The target is a STAS/SEC14 domain-containing protein from Flavobacteriaceae.

Target sequence: MSKHVILDFAKITIQECFMIEEINKGVHLTPKHHKTLGKVCSKYFSSTPFIIISHRINSYSVDPIVHKKASENKNLMGFAVVASAPVARANAELEKLFLKKPFEIFETLNEAILWGEEIINTSSDTAT

Starting minibinder sequence: MSAKEILIKKLKKALKYGLISKKTKEAFEELLEAHDVEIKVDEDGNFSFIAPDDVSEKAIEFLQELLAVIKELKKKEEEEQ

Modelled complex:
Amino acid sequence: MSKHVILDFAKITIQECFMIEEINKGVHLTPKHHKTLGKVCSKYFSSTPFIIISHRINSYSVDPIVHKKASENKNLMGFAVVASAPVARANAELEKLFLKKPFEIFETLNEAILWGEEIINTSSDTAT
Amino acid sequence: MSAKEILIKKLKKALKYGLISKKTKEAFEELLEAHDVEIKVDEDGNFSFIAPDDVSEKAIEFLQELLAVIKELKKKEEEEQ
């Protein structure tokens, strides 16, 4: 069920409703990278609600426009950041300003998964 | 020409430029043969891999190293044009 997509700037794990992103050390995420990640999203989640988990195991930076573009994806239900270092958490708070979706910051991957499952299940429960 | 055939040609060129050893090239080729890994190349010449869940963490790290070699090769090719 899980798959790994290995890119020259990231490793992506596709698992159930999750797209778990691990960006390589020292990368600056740009609109070009977002286009590539968008193709991955389209392949696995083209009509399915999903959650992105940014698993911040390496230091990297993000062009804020990437988050604004991600807000346009109707199937993206939430964005979680997993980071334990205080500086990494503070940086994620600044990124939150640019995404027009539920955005939360966690210390562990398990917390992010539980949060994402709750969002997906609640969305499914309210449909009539 | 398949994405795999293109990648193998790039590895031969990387060896010629001294970016990898013959032993390393053979290890990359063995990796690509031993695993059910899908090889993609985009319109800009960027390679990526889709690996099933049963591919080991070490194999994934080696695939990332292979991509780093291809990136270095592109840089070398641009410098020589």
């Amino acid at each position: 069920m899980s798959k790994h997509v290995i890119l020259d700037f990231a490793k992506i794990t596709i698992q159930e409703c999750f797209m778990i992103e691990e960006i390589n050390k020292g990368v600056h995420l740009t609109p070009k990278h977002h286009k590539t990640l968008g193709k991955v999203c389209s392949k696995y989640f083209s009509s399915t609600p999903f959650i992105i988990i940014s698993h911040r195991i390496n230091s990297y930076s993000v062009d804020p426009i990437v988050h604004k573009k991600a807000s346009e994806n109707k199937n993206l239900m939430g964005f979680a950041v997993v980071a334990s270092a205080p500086v990494a958490r503070a940086n994620a708070e600044l990124e939150k300003l640019f995404l027009k979706k539920p955005f939360e910051i966690f210390e562990t991957l398990n917390e992010a998964i539980l949060w994402g499952e709750e969002i997906i299940n609640t969305s499914s429960d309210t449909a009539t | 020409m398949s994405a795999k055939e293109i990648l193998i040609k790039k590895l031969k060129k990387a060896l010629k430029y001294g970016l990898i050893s013959k032993k390393t090239k053979e290890a990359f080729e063995e990796l690509l043969e031993a695993h059910d890994v899908e090889i993609k190349v985009d319109e800009d010449g960027n390679f990526s891999f889709i690996a099933p869940d049963d591919v080991s963490e070490k194999a994934i790290e080696f695939l990332q190293e292979l991509l780093a070699v291809i990136k270095e090769l592109k840089k070398k090719e641009e410098e020589e044009q």

All structures and binding effects described here are computed predictions, not measurements.

## Variant 1

With E to R at position 38 and L to V at position 63, the binder is predicted to bind far more loosely than the starting design, the current lead. No reliable complex emerges. Arginine may repel target K43, which E38 grazes, while valine may fall short of target I6, against which L63 packs from helix 3.

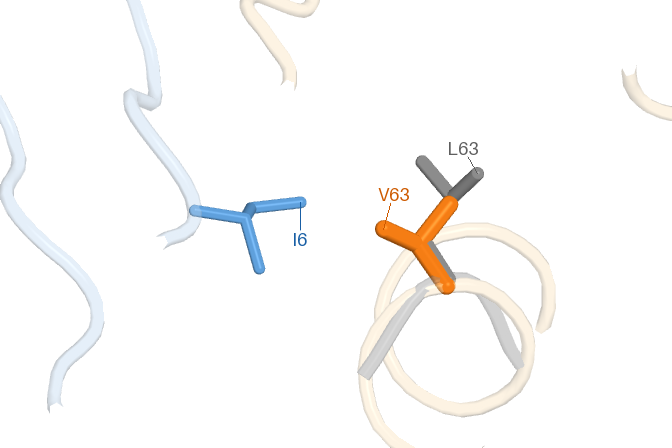
L to V at binder position 63 near target I6, with the old side chain gray, the new one orange and target residues blue. Each close-up shows one of several predicted models, with close polar atoms joined by dashes; the text follows the consensus of the predictions, so the two can differ.

## Variant 2

After E to M at position 43 and I to M at position 60, the modelled interface is about as stable as before, so the current lead stays. Binder position 43 makes no lasting contact either way. In helix 3, methionine preserves isoleucine's packing against target H4 and I6, suggesting some freedom of hydrophobic shape.

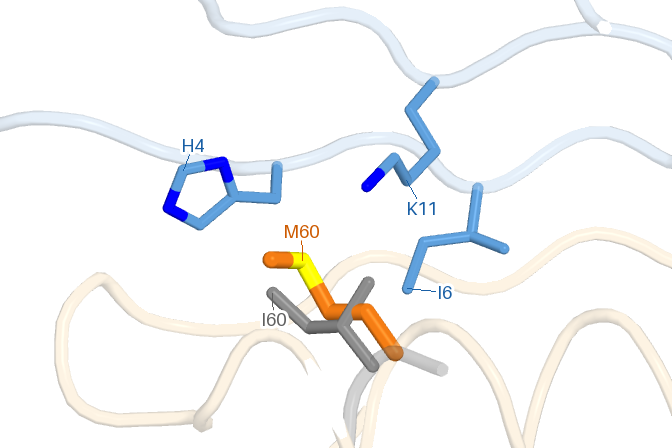
I to M at position 60, with target H4, I6 and K11.

## Variant 3

Relative to the current lead, D to E at position 53 with L to G at position 63 weakens the predicted association. The binder loop still hydrogen-bonds to target S2, though no longer backbone to backbone. Glycine gives up the packing on target I6 and may destabilize helix 3, which plausibly outweighs new salt bridges to target K39 and K11.

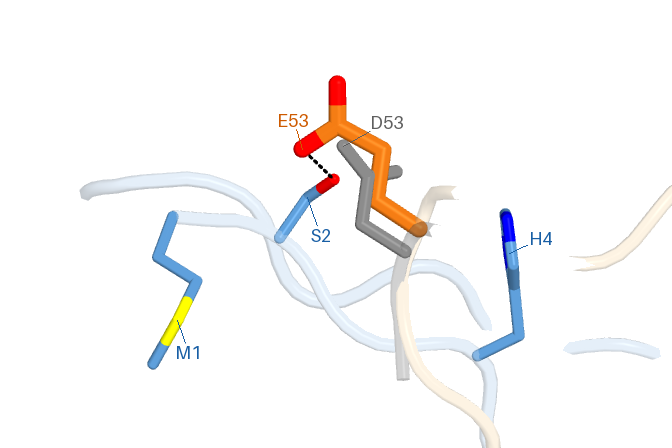
D to E at position 53, with target M1, S2 and H4.

## Variant 4

With D to Y at position 44 and S to F at position 48, the binder is expected to bind much as before. Both rings turn glancing contacts into packing, Y44 from a loop against target K32, and F48 from strand 2 against target V5 and L7. The contacts do not explain why this brings no gain, and neither swap is kept.

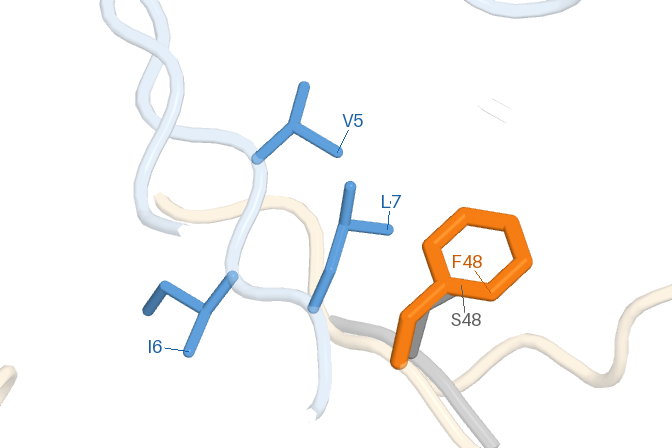
S to F at position 48, with target V5, I6 and L7.

## Variant 5

After N to H at position 46, F to Y at 49, D to E at 53 and Q to H at 64, the modelled interface is far less stable, with no dependable pose. In the current lead, F49 pairs its backbone with target I6 and packs against it. Tyrosine's hydroxyl may suit that greasy site poorly, although any of the swaps could contribute.

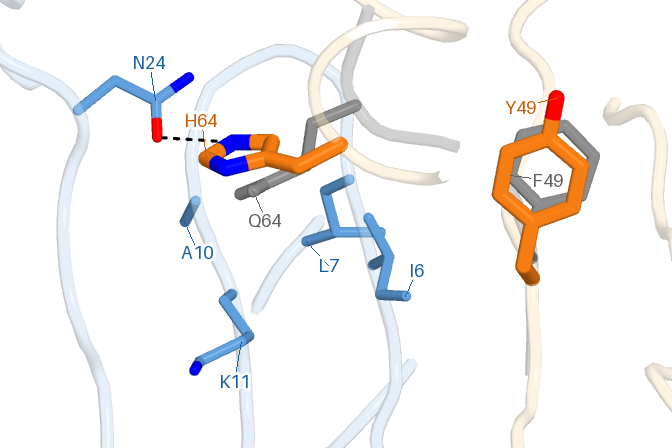
Q to H at position 64 and F to Y at 49, with target I6, L7, A10, K11 and N24.

## Variant 6

K to M at position 25 with D to E at position 53 leaves the predicted association essentially unaltered, and the current lead stands. Position 25, in helix 2, stays off the interface. E53 trades backbone pairing and packing with target S2 for another hydrogen bond to it. Glutamate thus seems tolerated, implicating G63 in variant 3.

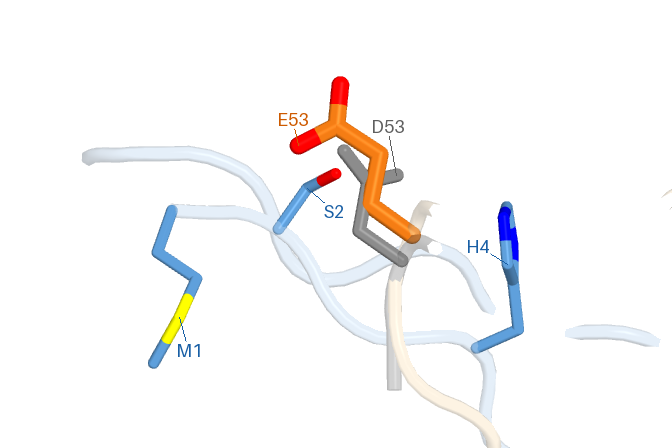
D to E at position 53, with target M1, S2 and H4.

## Variant 7

With D to E at position 44, F to L at 49, I to V at 50 and A to D at 51, the binder is predicted to bind far more loosely, and cannot be placed with confidence. The last three swaps lie in strand 2, which pairs with a target strand. Aspartate is a plausible cause, since it favors strands poorly and puts a charge where A51 bonds to the backbone of target H4.

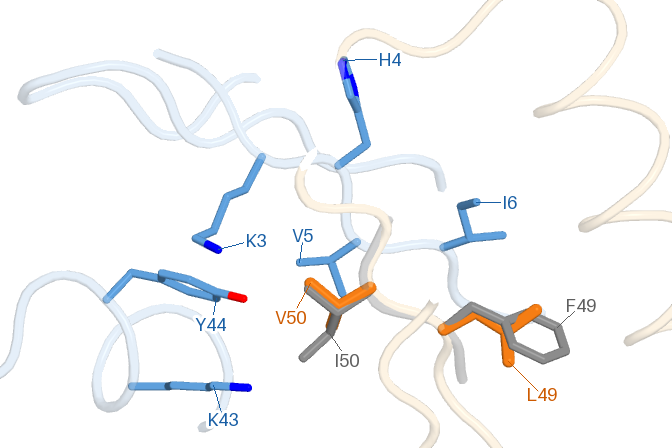
I to V at position 50 and F to L at 49, with target K3 through I6, K43 and Y44.

## Variant 8

After K to N at position 10, K to G at 16, K to V at 40 and E to A at 79, the modelled interface is about as stable as the current lead's, and none is retained. Only position 40, in strand 1, approaches the target. Valine removes a positive charge beside target K43, but the lack of benefit suggests that this repulsion costs little.

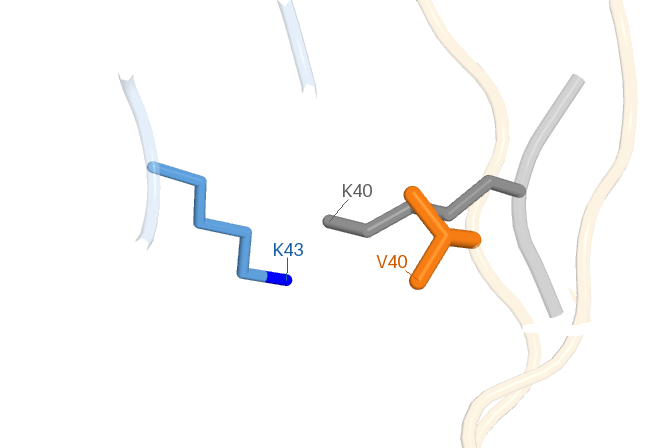
K to V at position 40, with target K43.

## Variant 9

Relative to the current lead, F to W at position 49 with I to E at position 50 greatly weakens the predicted association, leaving no credible pose. Tryptophan may be too bulky beside target I6. Glutamate could attract target K3, but it replaces a strand-favoring isoleucine that packs against that residue.

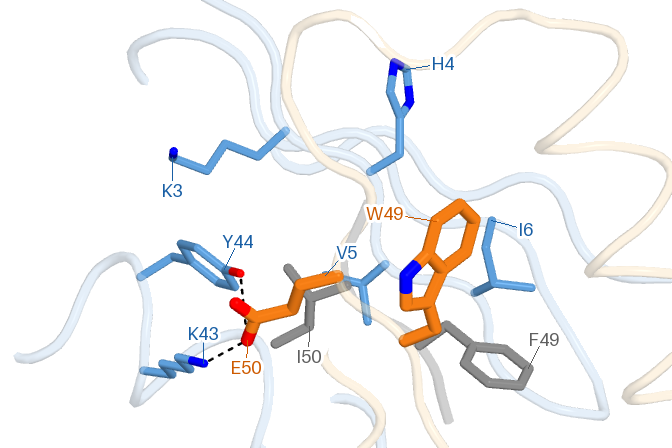
I to E at position 50 and F to W at 49, with target K3 through I6, K43 and Y44.

## Variant 10

With S to K at position 48, P to Y at 52, D to L at 53 and L to K at 63, the binder is expected to bind far more loosely, and its placement is uncertain. The swaps alter strand 2, the loop beside target S2 and helix 3 together. Lysine at 63 may be especially costly, bringing charge to hydrophobic target I6.

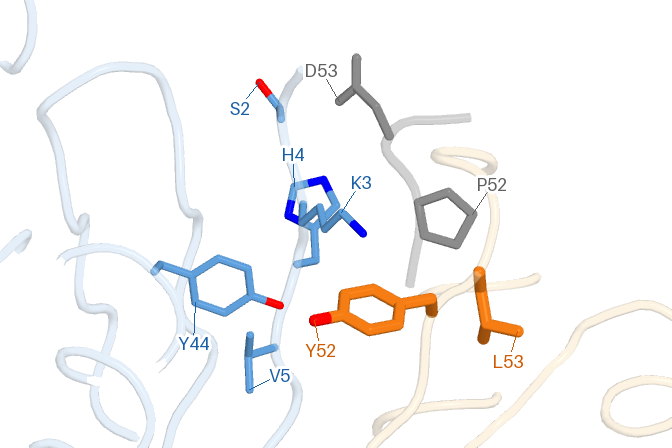
P to Y at position 52 and D to L at 53, overlaid on the earlier pose, with target S2 through V5 and Y44.

## Variant 11

After K to N at position 40, F to L at 49, I to M at 60 and L to V at 67, the modelled interface is about as stable as before, so the current lead remains. Binder L49, M60 and V67 all still pack on target I6, and L49 keeps the backbone pairing, although V67 no longer reaches target L7. This patch apparently accepts some conservative hydrophobic swaps, making L49 an unlikely sole cause in variant 7.

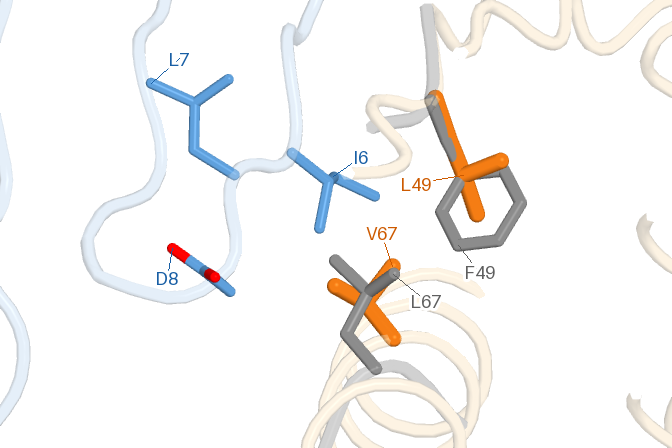
L to V at position 67 and F to L at 49, with target I6, L7 and D8.

## Variant 12

Combining E to W at position 38, S to Y at 48, A to L at 51 and P to Q at 52 weakens the predicted association. W38 makes no lasting contact, while Y48 packs on target V5 and L7, L51 on H4 and I6, and Q52 on K3. Binder L63 loses touch with target I6. Crowding by L51 is conceivable, but the contacts identify no clear cause.

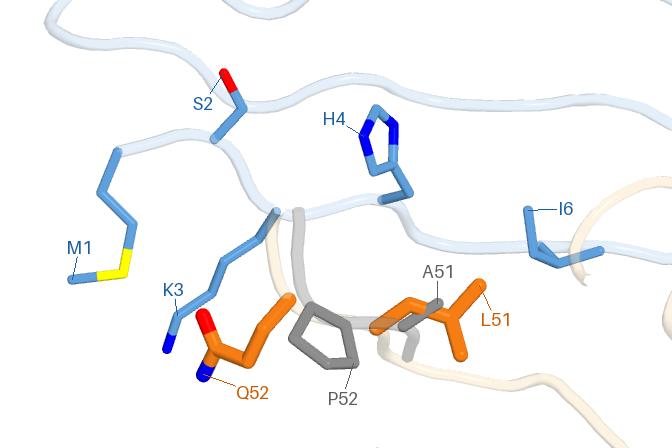
A to L at position 51 and P to Q at 52, with target M1 through H4 and I6.

## Variant 13

With S to Y at position 48 and I to W at position 50, the binder is predicted to bind more loosely. Y48 rests on target L7, while W50 packs on target V5 and K43 in place of isoleucine's contact with K3. Large rings on this face of strand 2 may disturb the fit despite the surface they cover.

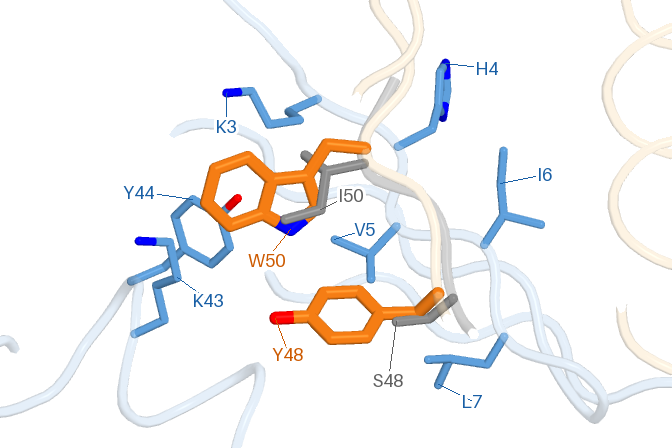
I to W at position 50 and S to Y at 48, with target K3 through L7, K43 and Y44.

## Variant 14

After S to A at position 48, I to F at 60, L to A at 63 and L to P at 67, the modelled interface is far less stable, and no trustworthy pose is found. The helix 3 swaps all change residues that pack on target I6, and proline probably also distorts the helix.

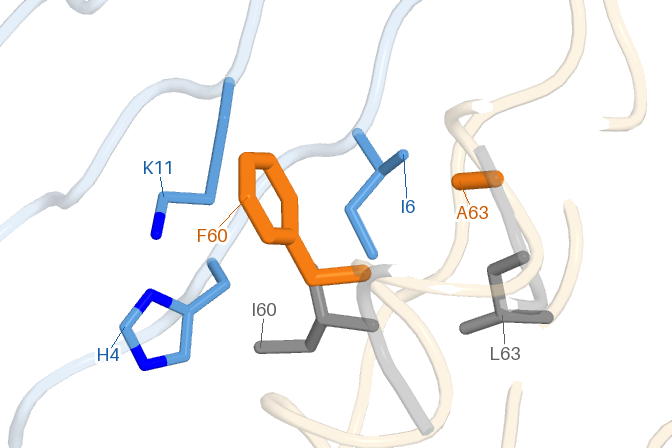
I to F at position 60 and L to A at 63, overlaid on the earlier pose, with target H4, I6 and K11.

## Variant 15

Relative to the current lead, N to Y at position 46 with P to Q at position 52 strengthens the predicted association, and both swaps are carried forward. Where N46 only brushes target K32, Y46 in strand 2 packs against it and forms a hydrogen bond. Q52 packs on target K3, whereas proline merely skims S2 and H4. Binder L63 loses its packing on target I6. Variant 12 also carries Q52, so that swap alone does not guarantee a gain.

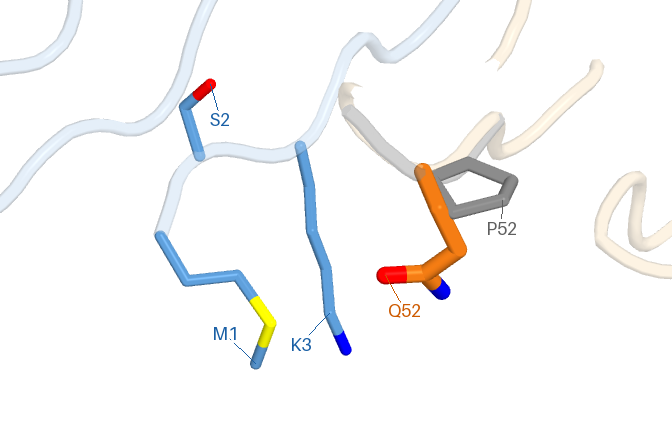
P to Q at position 52, with target M1, S2 and K3.

## Variant 16

With D to G at position 36, I to V at 50, D to E at 53 and I to V at 60, the binder is predicted to bind more tightly, and this variant becomes the current lead. Loop position 36 stays clear of the target. V50 packs on target K3, which I50 only grazes in variant 15, and V60 keeps target I6 while releasing H4. E53 leaves target S2, as binder D54 hydrogen-bonds to H4 and binder D42 and D44 form salt bridges with target K39. Smaller side chains may let the binder settle closer, but no single swap can be credited.

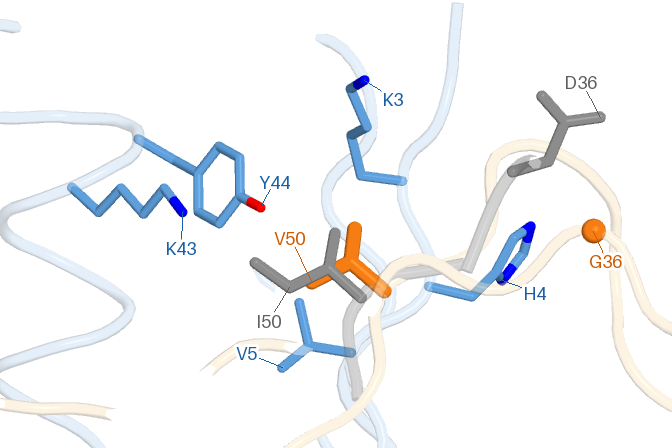
I to V at position 50 and D to G at 36, with target K3 through V5, K43 and Y44.

## What the target favors

The best design is variant 16, which includes the swaps of variant 15 and is predicted to bind far better than the start.

Final sequence: MSAKEILIKKLKKALKYGLISKKTKEAFEELLEAHGVEIKVDEDGYFSFVAQEDVSEKAVEFLQELLAVIKELKKKEEEEQ

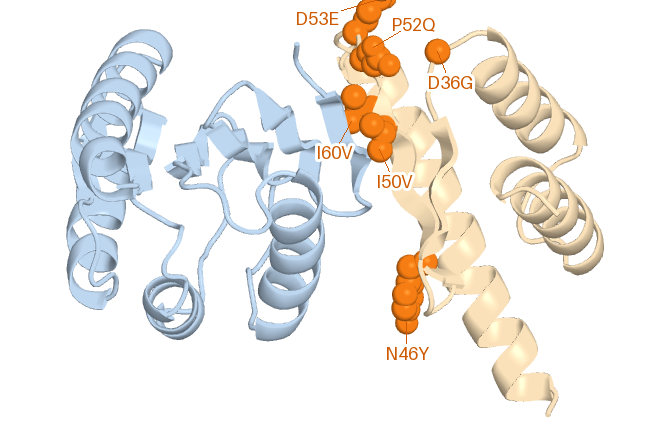
The final complex, with the target pale blue, the binder pale orange and side chains that differ from the start as orange spheres.

The predictions favor a binder strand whose backbone at positions 49 and 51 pairs with target I6 and H4, with a small residue at 51 and a compact hydrophobic one at 50, against target K3. Target I6 favors hydrophobic cover, here from binder F49, V55, V60 and L63, while L67 extends the packing to target L7 and D8.

Around this core, the model favors acidic residues at binder positions 42 and 44 for target K39, and at 54 for target K11. Binder Q64 supplies hydrogen bonds to target N24 and the backbone of L7 and A10. Y46 and Q52 arrive with a predicted gain, although neither holds a steady contact in the final complex.

The predictions disfavor designs with tyrosine or tryptophan at 49, tryptophan or glutamate at 50, leucine or aspartate at 51, a smaller or charged residue at 63, or proline in helix 3. Each was tried alongside other swaps, so these cautions remain inferences.